The starting design was a 115-residue nanobody, modelled against a phosphotyrosine protein phosphatase I domain-containing protein from Methanoplanus. Nothing was measured in the lab: the structures were computed, and each effect was judged from a prediction of the interface.

Target sequence: MAKKRRILFICTYNSVRSQIAEAIINSRYSERFHAESAGLIPGGVDPYAISALNMRGIETLYLKSKSIGQISDRKYSLIVFLCENAYLRAEYLPVSDITECRFVSLPPGKSIDPVSAYSRLTDILINMFETDPLFN

Starting nanobody, numbered sequentially rather than by an antibody scheme: QVQLVESGGALVQPGGSLRLSCAASGFIGGGAALRWYRQAPGKEREWVAGMFTGTGYKSYEDSVKGRFTISRDDARNTVYLQMNSLKPEDTAVYYCNVLSRRFYWGQGTQVTVSS

In silico complex, binder last:
């Protein structure tokens, strides 16, 4: 059985972007990847992010908001920063000699219509996982 | 492989200024995070300043805002930290850090602010 690659998604609060990314990978790409997520300051999983995932049949009951410190003993082959604040400020990363890091610029999640914004964000992340060589 | 070497640390009086340099020996492309950290004796390392090479956006820890400036010289492949109005609580080993595809640390340079 081929060994799964471990991916860590990071944003500031681990509430929206990193949670959506984790959930998509674990639901649709679990044969090749295992994803986790963390933040600098855990802010809880956003209910609108859960709704956007559930509308696409993606499992969310296991999702938790957590800090990088809570997962610091783990190792990842890929760490993806989904917000600029985390990219500039994160320091205690669970890296090894083979770990690659990437910053991915995503549109802002916040708007007066979070239902539409988080649905669009979910579609952007799905397309990114299908097309970007980083995830293939 | 990127190697980072900090320099410019010194003993300075309160109110004084220093400029720290971080010379990189490898390519630092666009889209990297350039960062400075510091660690005082008996304390955890703390983030001081960061700069995104893509847009030039800069961010600072609250206690150094208005006193410290991060900058970059692409031609010399060097990152700077200009430190003004130095205080005794700024005493620490200062570390340069680059985050791109990989995560790189320098060895540190000692800054001491004392009468």
């Amino acid at each position: 059985m081929a060994k799964k690659r471990r991916i860590l998604f990071i944003c500031t609060y681990n509430s929206v972007r990193s949670q959506i990314a984790e959930a998509i990978i674990n639901s649709r790409y679990s044969e090749r990847f295992h994803a986790e997520s963390a933040g600098l300051i855990p802010g809880g999983v956003d209910p609108y992010a859960i709704s956007a995932l559930n509308m696409r049949g993606i499992e969310t009951l296991y999702l938790k908001s957590k800090s990088i410190g809570q997962i610091s003993d783990r190792k990842y082959s890929l760490i993806v920063f989904l917000c600029e604040n985390a990219y500039l400020r994160a320091e205690y990363l669970p890296v090894s000699d083979i770990t690659e890091c990437r910053f991915v610029s995503l549109p802002p999640g916040k708007s007066i219509d979070p239902v539409s914004a988080y649905s669009r964000l979910t579609d952007i992340l799905i397309n990114m996982f299908e097309t970007d060589p980083l995830f293939n | 492989q990127v190697q980072l070497v900090e320099s410019g640390g010194a003993l300075v009086q309160p109110g004084g200024s220093l400029r720290l340099s971080c010379a990189a020996s490898g390519f630092i492309g666009g889209g990297a995070a350039l960062r400075w950290y510091r660690q005082a004796p008996g304390k955890e390392r703390e983030w001081v300043a960061g700069m995104f090479t893509g847009t030039g956006y800069k961010s600072y820890e609250d206690s150094v805002k208005g006193r410290f400036t991060i900058s970059r010289d692409d031609a010399r492949n060097t990152v700077y930290l200009q430190m003004n109005s130095l205080k005794p609580e700024d005493t620490a080993v200062y570390y340069c850090n680059v985050l791109s595809r990989r995560f790189y640390w320098g060895q540190g340079t000692q800054v001491t602010v004392s009468s």

The nanobody sat over a short target helix and the loop and strand after it. Its Ala33, Phe52, Tyr57 and Leu99 packed around the helix residues Tyr87 and Leu88, while Gly31, Arg35 and the framework residues Tyr37 and Trp47 hydrogen-bonded to target backbone. CDR3 reached along the target's strand at Glu100 and Cys101.

The first variant was L99M/R101L, in CDR3. Leu99 had packed against the target's Phe81, Tyr87 and Cys101, and Arg101 had formed a salt bridge with Glu100 and a backbone hydrogen bond with Cys101. Predicted binding was much weaker. No reliable pose emerged, so the altered hydrophobic fit and the loss of the charge could not be told apart.

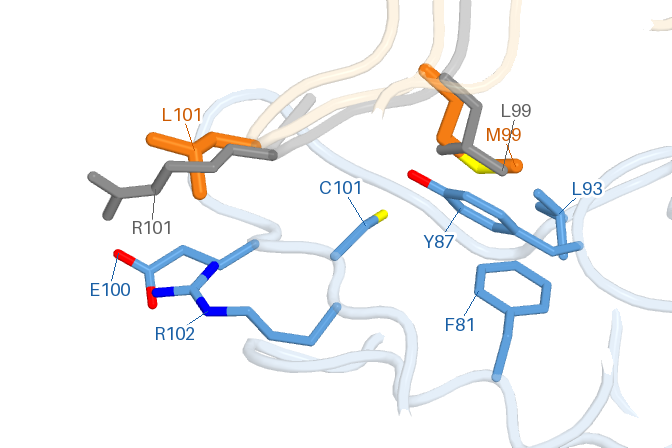
L99M/R101L near the target's Phe81, Tyr87, Glu100 and Cys101, with old side chains in gray, new ones in orange and target residues in blue. Each close-up shows one of several predicted models, with close polar atoms joined by dashes; the description keeps to bonds found in a majority of the models.

R35T/S100T changed Arg35 in CDR1, which lay against the target's Leu88 and hydrogen-bonded to the Ala90 backbone, and Ser100, which only grazed the target. Predicted affinity fell sharply, and the binder could not be placed with confidence. Threonine was probably too short to make arginine's hydrogen bond.

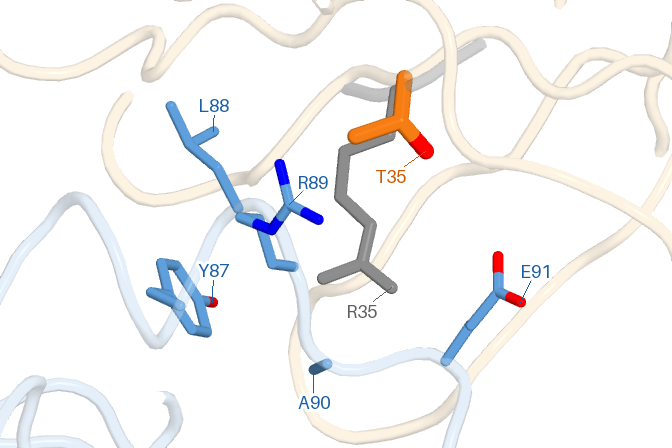
R35T beside the target's Leu88 and Ala90.

L99T/F103Y put polar groups at two hydrophobic contacts, the binder's Leu99 and its Phe103, which rested on the target's Leu93. The pair was predicted to destabilize the complex. Tyr103 touched both Leu93 and Val95, but Thr99 lost Phe81, and Arg35 lost its bond to Ala90. The smaller threonine probably left a hydrophobic space underfilled.

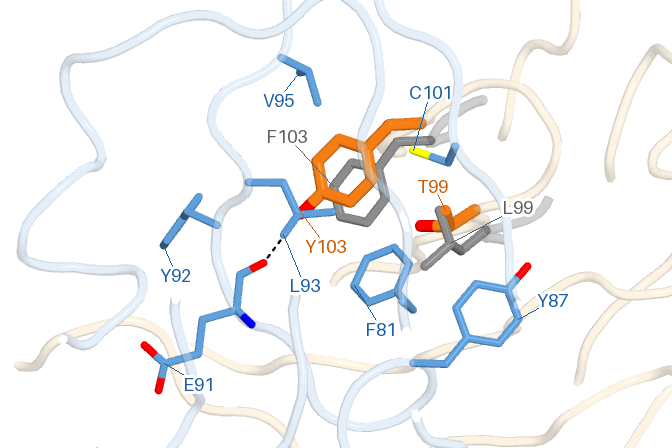
L99T/F103Y among the target's Phe81, Tyr87, Leu93 and Val95.

In A32F/A33I/Y57E/F103H, Ala32 had only brushed the target's Tyr87, Ala33 had packed on Tyr87 and Leu88, Tyr57 on Glu84 and Leu88, and Phe103 on Leu93. This variant was expected to be a far weaker binder. It had no dependable pose; crowding at position 33 and repulsion between Glu57 and the target's Glu84 were both plausible causes.

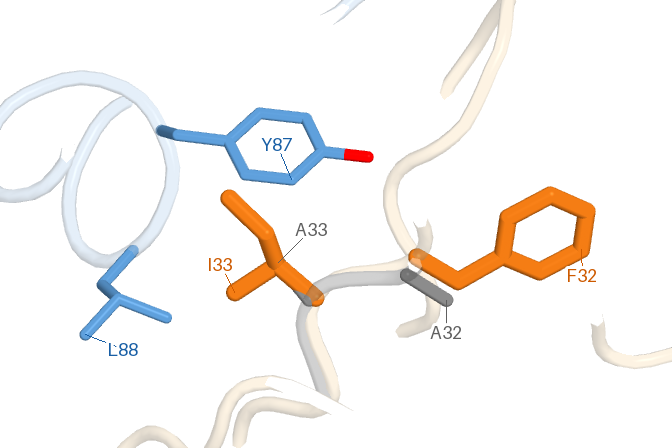
A33I and A32F, superimposed on the earlier pose, near the target's Tyr87 and Leu88.

R35L/S100L placed leucines at Arg35, the partner of the target's Leu88 and Ala90, and at the lightly engaged Ser100. Predicted binding weakened greatly. The model found no convincing arrangement, perhaps because leucine could offer packing but no side-chain hydrogen bond to Ala90.

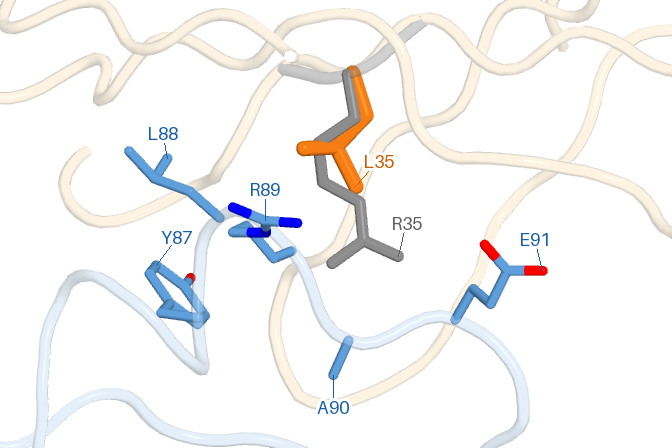
R35L next to the target's Leu88 and Ala90.

A32I/R35H enlarged Ala32, at the edge of the target's Tyr87, and put a ring in place of the arginine that reached Ala90. It was predicted to destabilize the complex severely. The binder shifted, with Ile32 on the target's Arg89 and His35 against Ile41 and the Leu40 backbone. Histidine may have lacked the reach to hold the original arrangement.

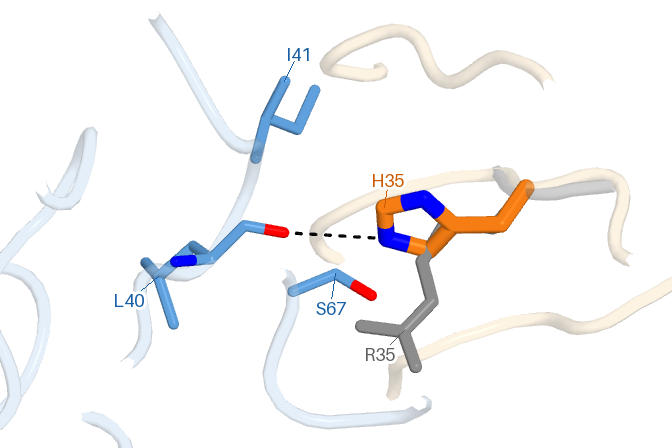
R35H, with the two binders superimposed, near the target's Leu40, Ile41 and Ser67.

A32K/G50I/L99I/R102H changed Ala32 and Gly50, which skimmed the target's Tyr87 and Leu88 respectively, Leu99 in its hydrophobic patch, and Arg102, which bonded to the Asp97 backbone. Predicted affinity dropped steeply. No credible pose remained to single out a cause, though isoleucine may not have fitted where glycine had been.

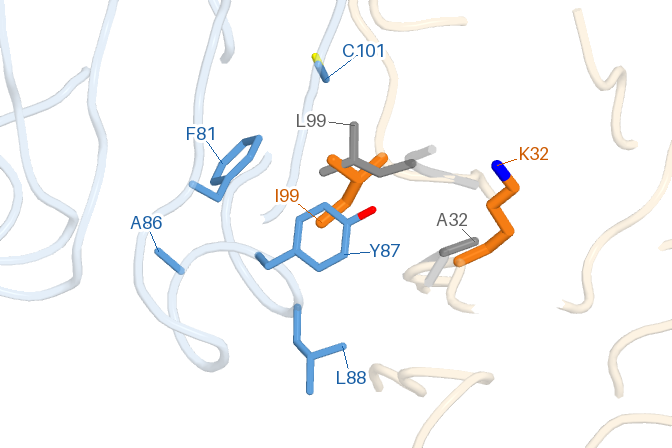
L99I and A32K, superimposed on the earlier pose, near the target's Phe81, Tyr87 and Cys101.

A32R/T55V altered two marginal contacts, Ala32 by the target's Tyr87 and Thr55 by its Glu84. The result was expected to be a much weaker binder. It could not be docked reliably, and the faint original contacts did not explain so large an effect.

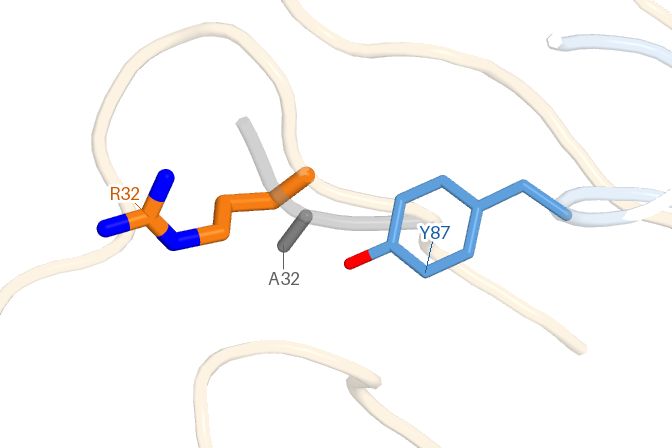
A32R beside the target's Tyr87.

A32I/R35M/Y57K/S59L replaced Ala32 beside the target's Tyr87 and three residues that touched its Leu88: Arg35, Tyr57 and, only lightly, Ser59. Predicted binding was far weaker. The nanobody settled differently, with Ile32 on the target's Arg89, Tyr92 and Leu93, Met35 on Ser67, Lys57 bonded to Tyr13, and Leu59 on Tyr13 and Ile41. These contacts apparently did not make up for the original hold on the helix.

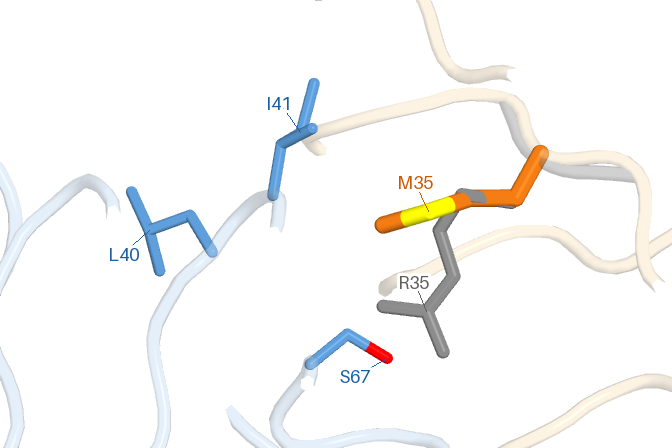
R35M, with the two binders superimposed, near the target's Leu40, Ile41 and Ser67.

G31N/S100I/R101H/R102T changed Gly31, whose backbone bonded to the target's Tyr87, and three CDR3 residues: the peripheral Ser100, Arg101 at the target's Glu100 and Cys101, and Arg102 at its Asp97. Predicted affinity fell. Asn31 kept its bond and the binder's Phe103 gained Tyr92, but His101 and Thr102 made only glancing contact, and Leu99 lost Cys101. CDR3 had probably loosened from the strand.

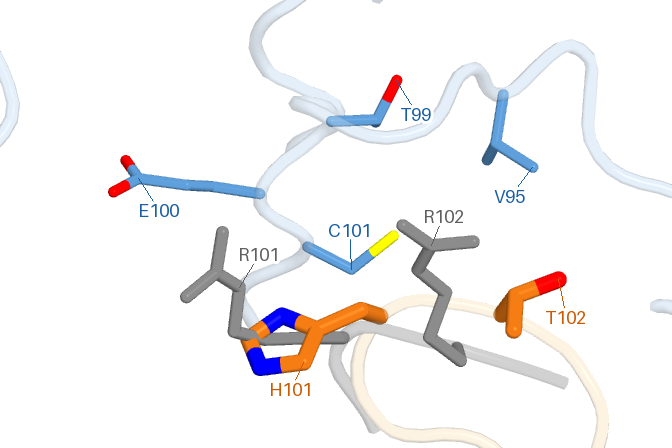
R101H/R102T, with the two binders superimposed, near the target's Val95, Thr99, Glu100 and Cys101.

G31Y/A32Q/Y57F/F103V involved Gly31 and Ala32 by the target's Tyr87, Tyr57 on Glu84 and Leu88, and Phe103 on Leu93. Predicted binding was essentially unchanged, and the starting design remained the best design so far. Tyr31 kept the backbone bond, Gln32 stayed peripheral, Phe57 packed as tyrosine had, and Val103 moved to Val95. The hydroxyl at position 57 seemed dispensable, and a larger residue at 32 could be tolerated.

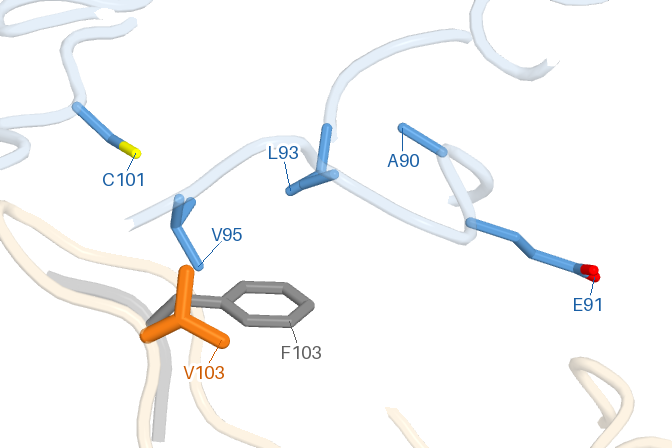
F103V near the target's Leu93 and Val95.

G31A/R35K/Y57F/R102P touched Gly31, Arg35 and Arg102, bonded respectively to the target's Tyr87, Ala90 and Asp97, and Tyr57 on the helix. A large destabilization of the complex was predicted, with no trustworthy pose. Phe57 had been tolerated before, so likelier causes were proline constraining CDR3 or lysine failing to reproduce arginine's hydrogen bonding despite its charge.

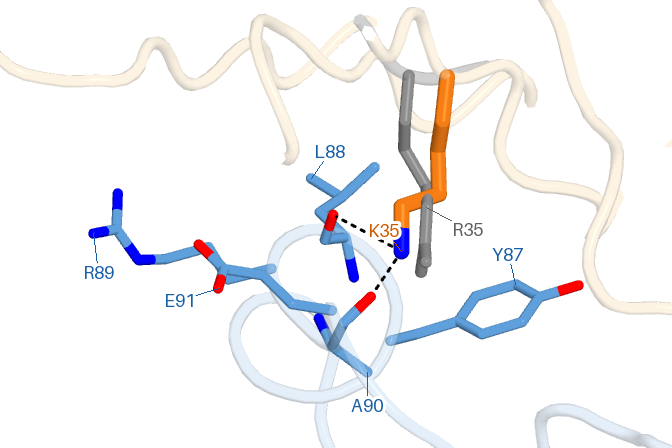
R35K beside the target's Leu88 and Ala90.

G31R/G50L added side chains to two glycines, Gly31 at the target's Tyr87 and Gly50 just off Leu88. Predicted affinity fell a long way, and no pose was well supported. Position 31 had already accepted tyrosine, which suggested crowding at position 50, although the new charge could also have mattered.

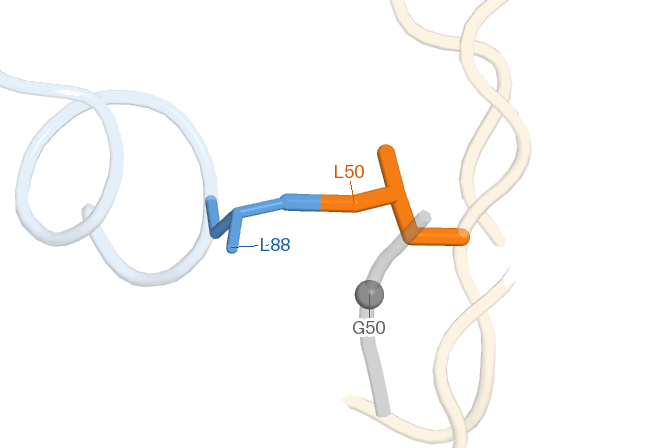
G50L next to the target's Leu88.

F52L/R102K changed Phe52 in CDR2, which packed on the target's Glu84, Tyr87 and Phe103, and Arg102, bonded to the Asp97 backbone. This variant was expected to be a stronger binder and became the best design so far. Leu52 traded the target's Phe103 for Leu88, while Lys102 bonded to the backbones of both Asp97 and Thr99 and packed on Thr99. A closer fit to the helix, the extra loop bond, or both may have helped.

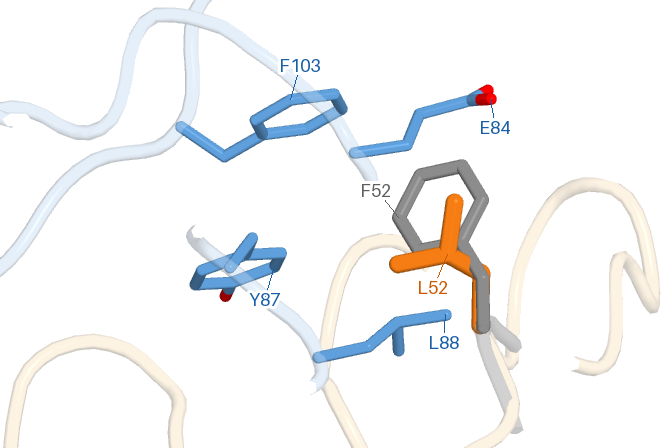
F52L among the target's Glu84, Tyr87, Leu88 and Phe103.

Built on that design, A32M/F103K replaced Ala32, still marginal at the target's Tyr87, and the binder's Phe103, now resting on Leu93 and Val95. Predicted binding was weaker. Met32 added little, Lys103 found no lasting partner, and Leu52 and Lys102 lost their packing on Leu88 and Thr99. A charged side chain probably suited the hydrophobic Leu93 and Val95 poorly.

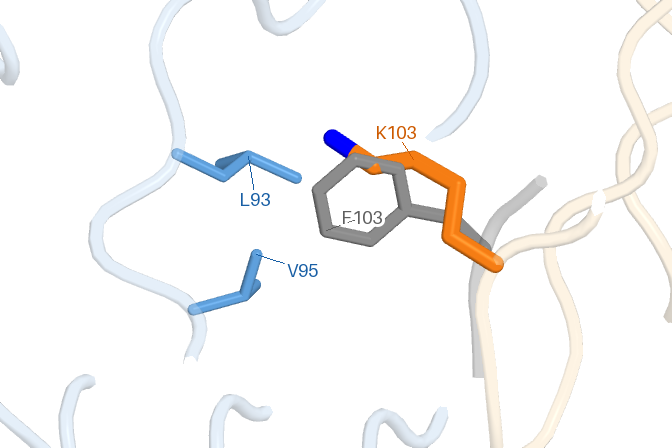
F103K near the target's Leu93 and Val95.

R35T/L52A/Y57I/K102R altered Arg35, Leu52 and Tyr57, all packed on the target's Leu88, and reverted Lys102, the partner of Asp97 and Thr99. It was predicted to destabilize the complex heavily. No firm pose was found, plausibly because so much of the surface around the helix had been cut back at once.

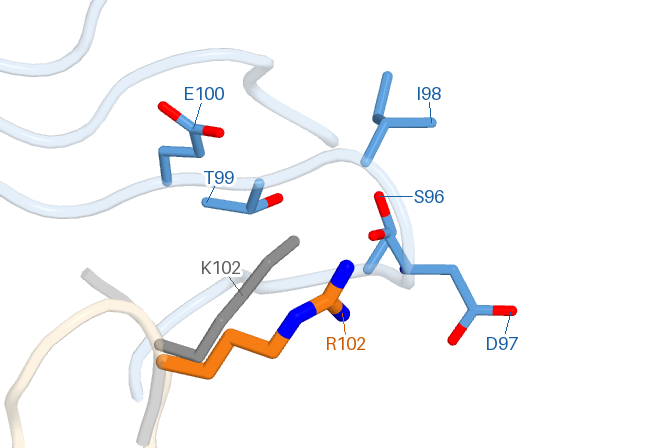
K102R, superimposed on the earlier pose, near the target's Asp97 and Thr99.

G31N/S100D/R101T/F103L was also made on the F52L/R102K design. Gly31 had bonded to the target's Tyr87, Ser100 had grazed Tyr87 and Cys101, and Phe103 had covered Leu93 and Val95. Arg101 had engaged Glu100 and Cys101 but also lay against the target's like-charged Arg102. Predicted affinity rose, and all four substitutions were kept. Asn31 added a hydrogen bond to the backbone of the target's Phe103, while Asp100 and Leu103 made only light contact. Thr101 gave up the salt bridge but preserved the backbone bond to Cys101, which His101 had lost. Relief of charge repulsion and the new Asn31 bond may both have contributed, but neither was isolated.

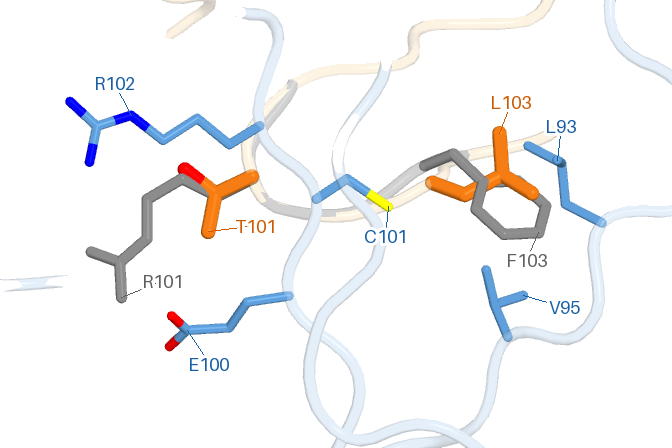
R101T/F103L near the target's Leu93, Val95, Glu100, Cys101 and Arg102.

The best design overall therefore carried G31N/F52L/S100D/R101T/R102K/F103L. It was expected to be a much stronger binder than the start, and its interface was modelled with confidence.

Final sequence: QVQLVESGGALVQPGGSLRLSCAASGFIGGNAALRWYRQAPGKEREWVAGMLTGTGYKSYEDSVKGRFTISRDDARNTVYLQMNSLKPEDTAVYYCNVLDTKLYWGQGTQVTVSS

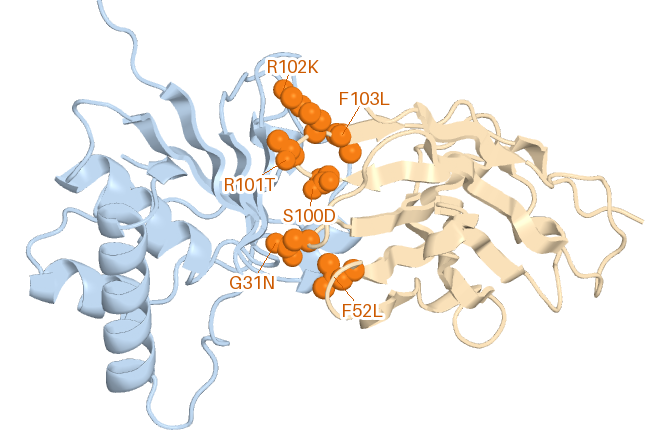
The whole final complex, with the target in pale blue, the binder in pale orange and side chains that differ from the start as orange spheres.

The predictions favored a binder that surrounded the target's Tyr87 and Leu88 with hydrophobic side chains: alanine at 33, leucine at 52, an aromatic ring at 57, and leucine at 99, which also reached Phe81, Leu93 and Cys101. They favored hydrogen bonds to the target's backbone from Asn31, Arg35, Tyr37, Trp47 and Lys102. At binder position 101, the backbone pairing with Cys101 appeared to matter more than a salt bridge, and threonine supplied it without bringing a positive charge near the target's Arg102. Position 103 accepted several hydrophobic residues.

The predictions argued against replacing Arg35, even with lysine, adding bulk at Gly50, exchanging Leu99, putting a charge at binder position 103, or weakening CDR3's hold on the strand. Enlarging Ala32 never accompanied a predicted gain. Because every variant combined substitutions, these preferences were inferences, best supported at Arg35, where every replacement came with a large predicted loss of binding.